# Fitting a nanobody to an acidic surface with hydrophobic patches

How do you cover hydrophobic side chains when carboxylates lie all around them? Burying nonpolar surface pays, but taking water from a charge is costly unless a partner replaces it. That is the problem at this site on a RING-type domain-containing protein from Bacteroidota.

Target: MSQKFVECGQHGKQEMALICTHLAHSVSGDTPLGFHEHDEGDMGRPDAWCDQCNMVLDKAETEDELDEWFTSCDHKIVCVNCWDEVKIQNINTSDE

Starting nanobody (VHH): EVQLQASGGGLVQAGGSLRLSCAASGSGFIVLYMAWYRQSPGKERELVAKSYRGPPIVADSVKGRFTISNDAAKNTVDLQMNSLKPEDTAVYYCNARILTAYYGGEERENVWGQGTQVTVSS

The predicted pose of the binder on its target:
């Protein structure tokens, strides 16, 4: 089967992951955006999205509302190392 | 150049079951979601079920009777149709939303299959 790789400016050739556009553009030092994940089994990491995108997903019951979630996420392809960095930057702390 | 191949349609008696399968083939793409639509004569095409990389959605008219499942690693989606009724008679179409990476961005595209006839006799 063909493998899914991306050329990352920081990390070179790496496996792919999908994240929402908000996580993809998040900046270290800013307020964390939250980090929700779901593994479909076809990427180098689980799919991930921020709290804002998750609120859109949680209220969705219709096709149009789920399509709104896809519009909110506007999924970006990142390398698995960037995915790991984004997770660290955006995990909301201390929900035990 | 992604193609969708659907199978599993046919003729069945009311109360029976069928399973539709759809596979996306090609190279250089990621499936974001797959869906089944149907169209009967004189009606608009309608969503039957959609399986996202998040939760699935199933149309109210078939909820409880139809189940959608996918295998993202194989780029496949299945529609299990139970307790079939004559009003379920339609051409069923597979649809996929795909993502292609290119330098500096991503492109998205909808792809449609050729359709498969499901006929439910009373």
């Amino acid at each position: 089967m063909s493998q899914k790789f991306v050329e990352c400016g920081q990390h070179g050739k790496q496996e792919m992951a999908l994240i929402c556009t908000h996580l993809a553009h998040s900046v270290s030092g800013d307020t964390p955006l939250g980090f929700h994940e779901h593994d479909e089994g076809d990427m180098g990491r689980p799919d991930a999205w921020c709290d804002q995108c998750n609120m859109v997903l949680d209220k969705a019951e219709t096709e149009d509302e789920l399509d709104e979630w896809f519009t909110s996420c506007d999924h970006k392809i990142v390398c698995v190392n960037c995915w790991d960095e984004v997770k660290i930057q955006n995990i909301n702390t201390s929900d035990e | 150049e992604v193609q969708l191949q659907a199978s599993g349609g046919g003729l069945v008696q009311a109360g029976g079951s069928l399973r539709l399968s759809c596979a996306a083939s090609g190279s250089g793409f990621i499936v974001l979601y797959m869906a089944w639509y149907r169209q009967s004569p004189g009606k608009e095409r309608e969503l039957v079920a959609k399986s996202y990389r998040g939760p699935p959605i199933v149309a109210d008219s078939v909820k409880g009777r139809f189940t959608i499942s996918n295998d993202a690693a194989k780029n496949t989606v299945d529609l299990q149709m139970n307790s079939l009724k004559p009003e379920d008679t339609a051409v069923y179409y597979c649809n996929a939303r795909i993502l292609t990476a290119y330098y500096g961005g991503e492109e998205r595209e909808n792809v449609w299959g050729q359709g498969t006839q499901v006929t439910v006799s009373s």

Numbering runs sequentially along each chain, without an antibody scheme. Each step mutates the parent, the best nanobody so far, which stays unless a variant beats it. All structures and outcomes are computed, not measured, and may be mistaken.

## Step 1. Arg53Glu + Glu106Gln

Arg53 in CDR2 forms salt bridges with target Asp42 and Asp47; Glu106 in CDR3 touches target Lys76 and hydrogen-bonds to the Ile77 backbone. What does Arg53Glu + Glu106Gln do to binding?

Result: Decline, predicted to be steep. Gln106 keeps the backbone bond, but Glu53 loses both bridges and faces target Asp47, suggesting charge repulsion.

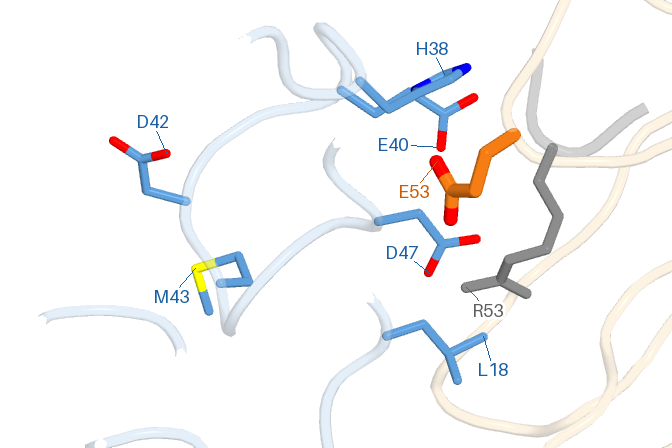
Arg53Glu, old side chain gray and new orange, with target residues including Asp42 and Asp47 in blue. Only one of the repeated predictions is pictured each time, with dashes for its possible hydrogen bonds; a bond that most other predictions lack is treated as absent in the text.

## Step 2. Ile30Arg + Tyr52Phe

Ile30 in CDR1 nestles among target Met16, Leu18, Met43 and Ile77; Tyr52 in CDR2 hydrogen-bonds to target Asp67. Does Ile30Arg + Tyr52Phe enhance affinity?

Result: No, predicted affinity is greatly diminished. No reliable bound structure emerges, though a charge in a hydrophobic patch and a missing hydroxyl are both plausible costs.

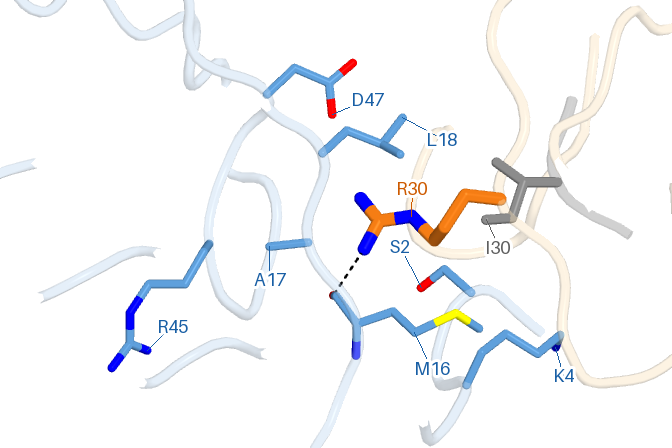
Ile30Arg with target Met16, Leu18 and Asp47.

## Step 3. Ile30Glu + Glu106Arg

Ile30 covers that same patch, and Glu106 lies against target Lys76. How does Ile30Glu + Glu106Arg affect the bound state?

Result: It is strongly destabilised in the prediction. The binder's placement is uncertain; burying a carboxylate or bringing arginine near lysine could each hurt.

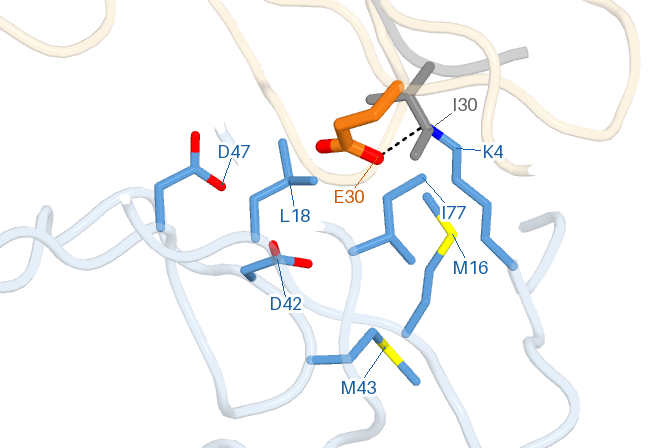
Ile30Glu with target Met16, Leu18, Met43 and Ile77.

## Step 4. Gly54Val + Glu106Gln

Gly54 in CDR2 only grazes target Glu40, while Glu106 holds the backbone of target Ile77. Does Gly54Val + Glu106Gln bring stronger binding?

Result: Yes, stronger binding is predicted, and both mutations are carried forward. Val54 meets target Trp49, Leu57 and Trp69 and makes a backbone hydrogen bond with Glu40; Gln106 still holds target Ile77. Filling a hydrophobic space probably helps, though neither mutation is tested alone.

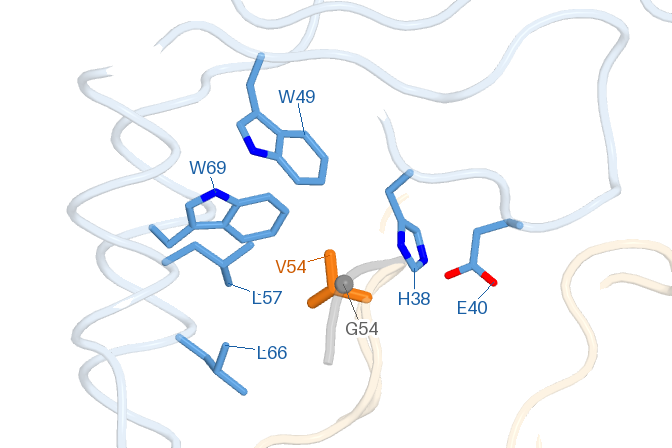
Gly54Val with target Trp49, Leu57 and Trp69.

## Step 5. Ile57Phe

Ile57 in CDR2 rests against target Ala60, Glu61 and Leu66. If the parent acquires Ile57Phe, which way does binding move?

Result: Sharply downward, by prediction. Phe57 touches target Glu63 instead, and binder Tyr52 loses target Leu66 and its bond to Asp67. The ring seems too bulky here.

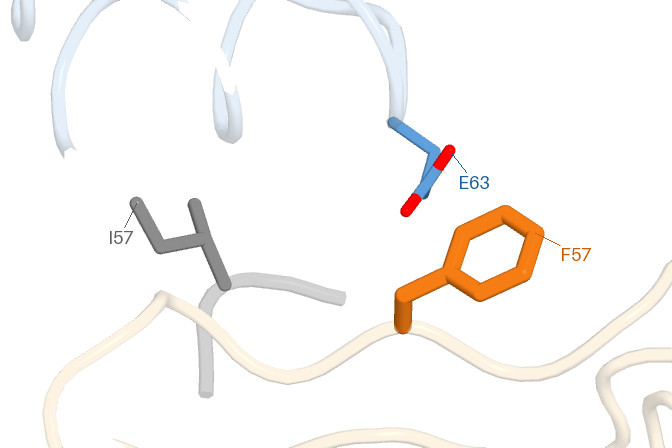
Ile57Phe near target Glu63, with the parent overlaid on the new pose.

## Step 6. Ile30Phe

Ile30 touches target Met16, Leu18, Met43 and Ile77, all nonpolar. What verdict describes the consequence of Ile30Phe?

Result: Decline, computed to be large. Phe30 gains target Lys4 and Ala17 but leaves Met43, and binder Arg53 loses its bridge to target Asp42. Shape apparently matters as well as hydrophobicity.

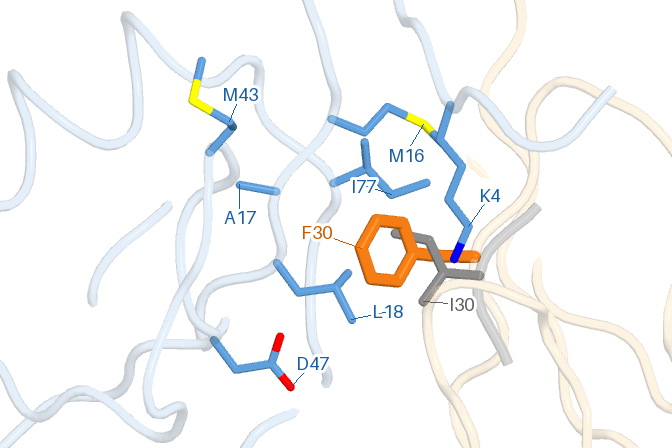
Ile30Phe with target Lys4, Met16, Leu18 and Met43.

## Step 7. Ala101Leu

Ala101 in CDR3 sets its methyl group against target Ile77. Does Ala101Leu show enhanced affinity over the parent?

Result: No, modelled affinity is diminished. Leu101 merely brushes target Met16 and Ile77, while binder Ile30 and Leu32 both lose target Leu18. The added bulk may disturb neighbouring packing.

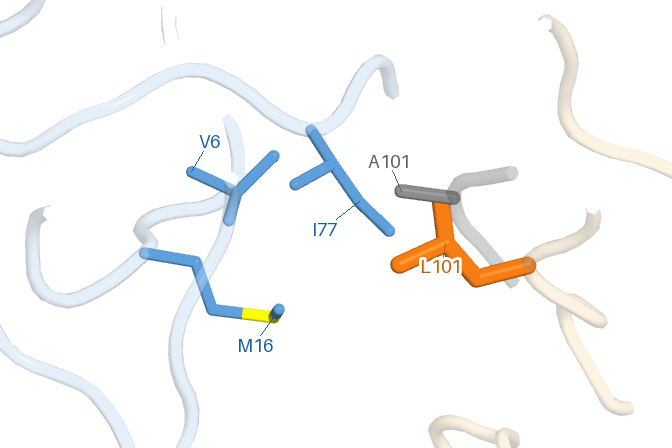
Ala101Leu with target Val6, Met16 and Ile77.

## Step 8. Gly28Phe + Gln106His

Gly28 in CDR1 scarcely reaches target Met16; Gln106 lies on target Ile77 and bonds to its backbone. How would you characterise the impact of Gly28Phe + Gln106His?

Result: The modelled complex is severely destabilised. Without a dependable pose, the contacts cannot explain why or single out either mutation.

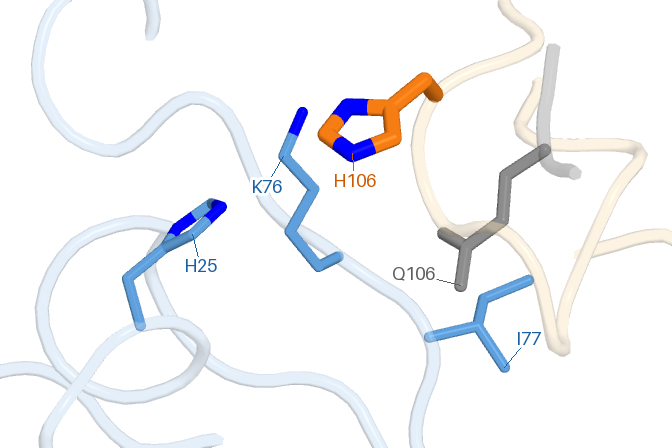
Gln106His near target Lys76 and Ile77, with the variant overlaid on the parent's pose.

## Step 9. Leu32Gly + Arg108His

Leu32 in CDR1 touches target Leu18, Phe70 and His75. Arg108 in CDR3 pairs with target Asp74 and bonds to the Asp74 and His75 backbones. Does Leu32Gly + Arg108His strengthen binding?

Result: No, predicted binding weakens. Gly32 hardly meets target Phe70, and His108 only skims target Asp74. Both replacements are probably too short, and histidine is usually uncharged.

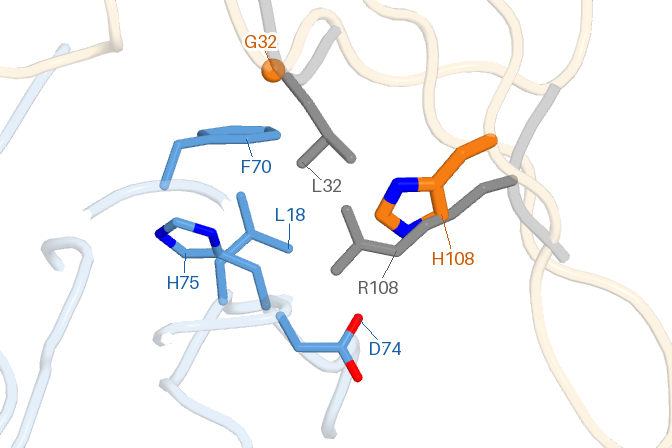
Leu32Gly + Arg108His with target Leu18, Phe70, Asp74 and His75.

## Step 10. Tyr52Asp

Tyr52 lies against target Leu66, Asp67 and Phe70 on a helix, hydrogen-bonding to Asp67. Where would Tyr52Asp send binding?

Result: Far downward, in the prediction. Asp52 sits near target Asp67, the binder shifts, and its Leu32 loses target Leu18 and His75. Repulsion likely compounds the loss of the ring.

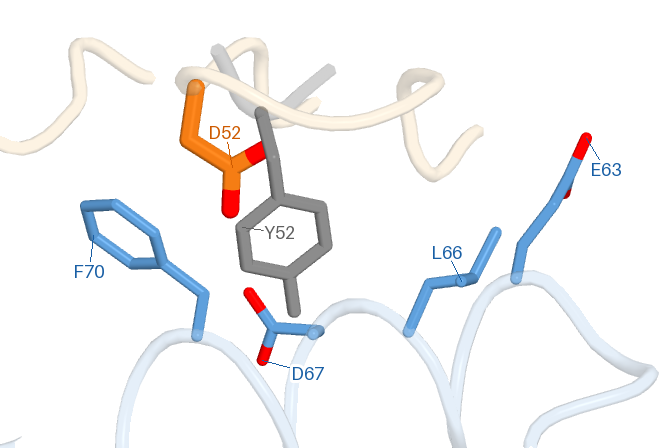
Tyr52Asp with target Leu66, Asp67 and Phe70.

## Step 11. Ile30Leu + Arg53Lys

Ile30 fills its hydrophobic patch, and Arg53 bridges target Asp42 and Asp47. What follows from Ile30Leu + Arg53Lys?

Result: Decline, as computed. The pose moves, Leu30 loses target Met43 and Ile77, and Lys53 trades the aspartates for the backbones of target Leu57, Asp58 and Ala60. Preserving hydrophobicity and charge seems insufficient when geometry changes.

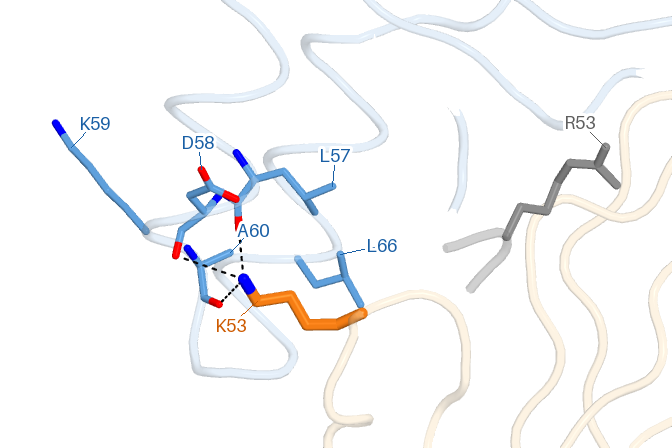
Arg53Lys near target Leu57, Asp58 and Ala60, with the parent overlaid on the new pose.

## Step 12. Gly28Asn + Arg108Lys

Gly28 has only glancing contact with target Met16, while Arg108 engages target Asp74 and His75. Is affinity enhanced by Gly28Asn + Arg108Lys?

Result: Yes, predicted affinity is enhanced, and this becomes the parent. Asn28 hydrogen-bonds to the backbone of target Phe5, and binder Phe29 gains a backbone bond with target Lys4. Lys108 keeps the salt bridge and backbone bonds, although it approaches target Lys76. The new hold on a target strand may explain the gain, but the mutations are not separated.

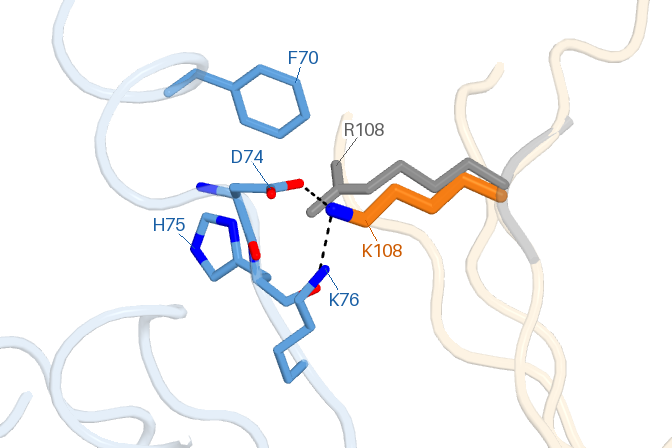
Arg108Lys with target Asp74, His75 and Lys76.

## Step 13. Tyr52Asn

Tyr52 now hydrogen-bonds to target Glu63 and Asp67 while covering Leu66 and Phe70. What does Tyr52Asn do to the bound state?

Result: It is predicted to be greatly destabilised. Asn52 only grazes target Glu40 and Phe70. Since asparagine is neutral, repulsion is probably not the whole explanation for Tyr52Asp.

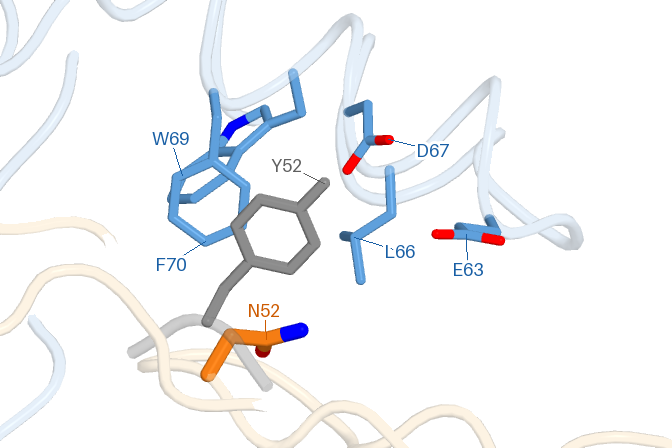
Tyr52Asn with target Glu63, Leu66, Asp67 and Phe70.

## Step 14. Ile57His + Thr100Trp

Ile57 contacts target Ala60, Glu61, Thr62 and Leu66; Thr100 in CDR3 just reaches target Ile77. Does Ile57His + Thr100Trp bind more strongly than the parent?

Result: No, computed binding is much weaker. Trp100 adds no real packing, and His57 touches only target Glu63. The echo of Ile57Phe suggests that rings fit position 57 poorly.

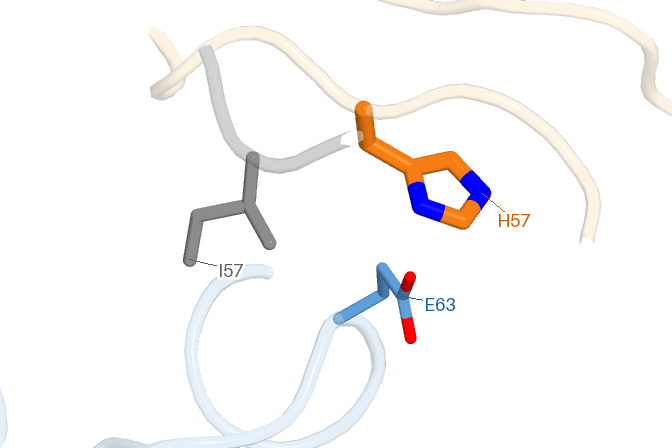
Ile57His near target Glu63, with the parent overlaid on the new pose.

## Step 15. Leu99Lys

Leu99 in CDR3 leans on target Lys76 and Ile77. Suppose the parent takes Leu99Lys: which way does binding go?

Result: Downward, the prediction says. Lys99 bonds to the backbone of target His75, but binder Lys108 loses its own bond there. The exchange probably gains little while placing a new positive charge beside target Lys76.

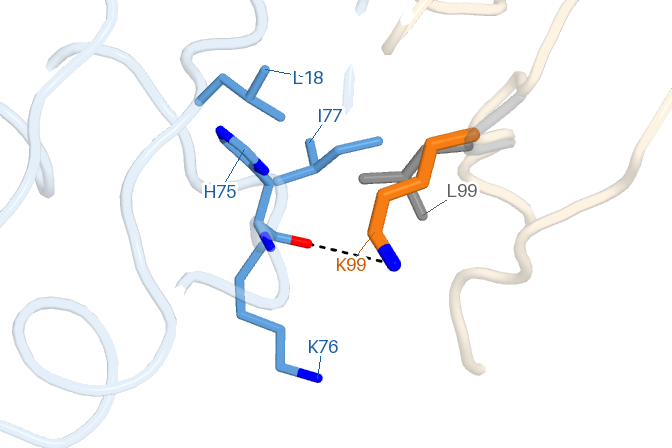
Leu99Lys with target His75, Lys76 and Ile77.

## Step 16. Tyr52Phe + Arg53Phe

Tyr52 and Arg53 together engage target Glu63, Asp67, Asp42 and Asp47. Which word sums up Tyr52Phe + Arg53Phe?

Result: Decline, predicted to be severe. Phe52 touches target Phe70, and Phe53 meets target His38 and Trp69. This packing apparently cannot repay the lost hydrogen bonds and salt bridges.

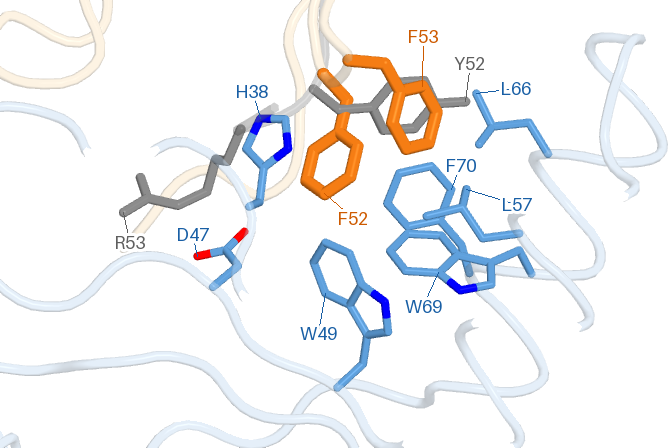
Tyr52Phe + Arg53Phe near target His38, Trp69 and Phe70, with the parent overlaid on the new pose.

## Step 17. Phe29Arg + Lys50Ile

Phe29 in CDR1 makes a backbone bond with target Lys4; Lys50 in CDR2 touches target Glu63 and pairs with Asp67. Does Phe29Arg + Lys50Ile raise affinity?

Result: No, expected affinity falls sharply. Arg29 keeps the backbone bond, but Ile50 meets target Glu63 and Leu66 without a salt bridge. The binder shifts and its Asn28 releases target Phe5. Removing a positive charge beside this acidic helix may contribute.

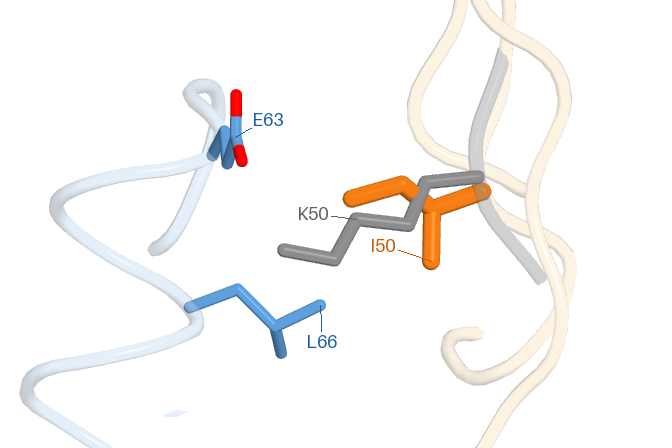
Lys50Ile near target Glu63 and Leu66, with the parent overlaid on the new pose.

## Step 18. Pro55Ala

Pro55 in CDR2 rests on target His38. How does the bound state respond to Pro55Ala?

Result: It is stabilised in the prediction, and the mutation is kept. Ala55 has no lasting target contact, binder Tyr52 switches its bond with target Asp67 to that residue's backbone, and binder Lys50 loses its bridge there. These contacts do not explain the gain; perhaps the loop settles more easily without proline.

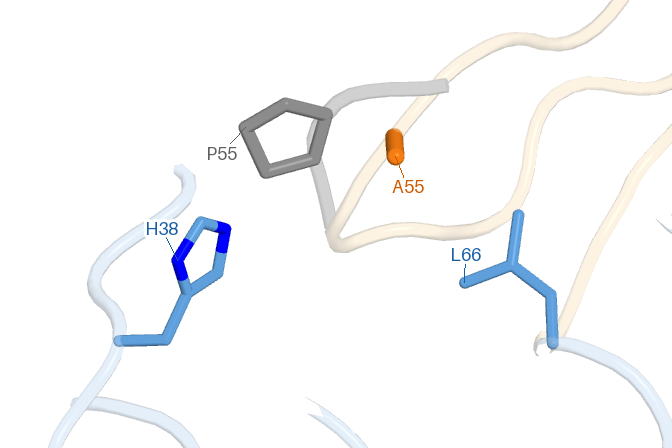
Pro55Ala with target His38 and Leu66.

## Step 19. Tyr33Met + Val54Leu

Tyr33 in CDR1 lies against target Phe70, and Val54 sits among target His38, Trp49, Leu57 and Trp69. Does Tyr33Met + Val54Leu bring stronger binding?

Result: No, modelled binding weakens greatly. Met33 scarcely reaches target Phe70, while Leu54 keeps the tryptophans but loses target His38 and Leu57. Either change in shape could loosen the fit.

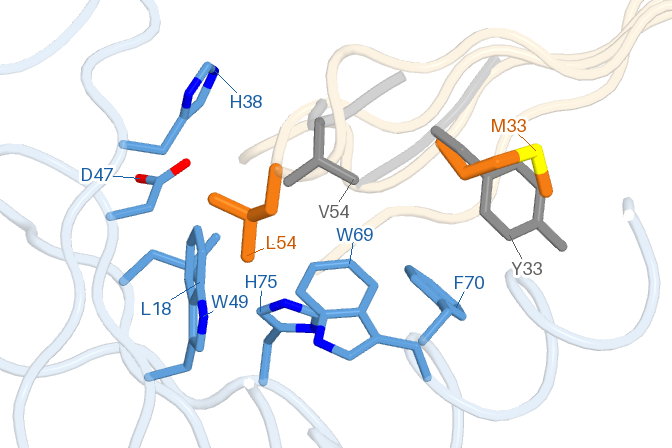
Tyr33Met + Val54Leu with target His38, Trp49, Trp69 and Phe70.

## What does this target want?

The best design carries Gly28Asn + Gly54Val + Pro55Ala + Glu106Gln + Arg108Lys. Its interface is modelled with confidence, and it is predicted to bind far better than the start.

Final sequence: EVQLQASGGGLVQAGGSLRLSCAASGSNFIVLYMAWYRQSPGKERELVAKSYRVAPIVADSVKGRFTISNDAAKNTVDLQMNSLKPEDTAVYYCNARILTAYYGGQEKENVWGQGTQVTVSS

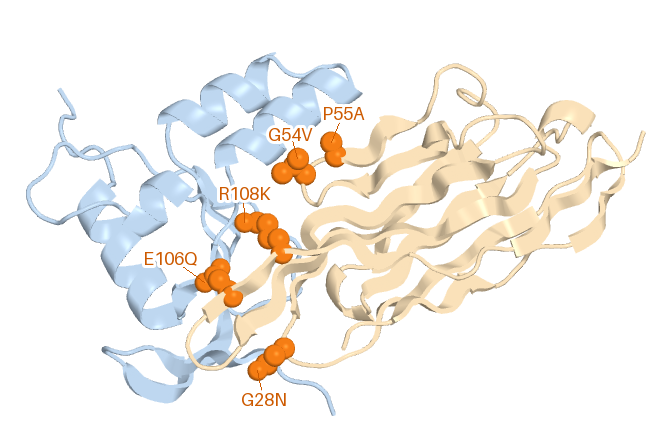
The final complex, target pale blue and binder pale orange, with side chains that differ from the start as orange spheres.

The predictions favour closely fitted aliphatic side chains on the hydrophobic patches: binder Ile30 by target Met16 and Met43, Leu32 by target Leu18 and Phe70, Val54 by the target's tryptophans, Ile57 by target Leu66, and Leu99 by target Ile77. Binder Tyr33 adds a ring against target Phe70, and alanine is preferred to proline at binder position 55.

Among the acids, they favour binder Tyr52, which both packs and hydrogen-bonds, and Arg53, which spans target Asp42 and Asp47. Binder Lys50 and Lys108 pair with target Glu63 and Asp74 respectively, while the binder's amides, Asn28 and Gln106, hold target backbone. Several of these preferences rest only on paired mutations.

In the binder, the predictions argue against acids at 52 or 53, charges at 30 or 99, rings at 30 or 57, short polar side chains at 52, and extra bulk at 101.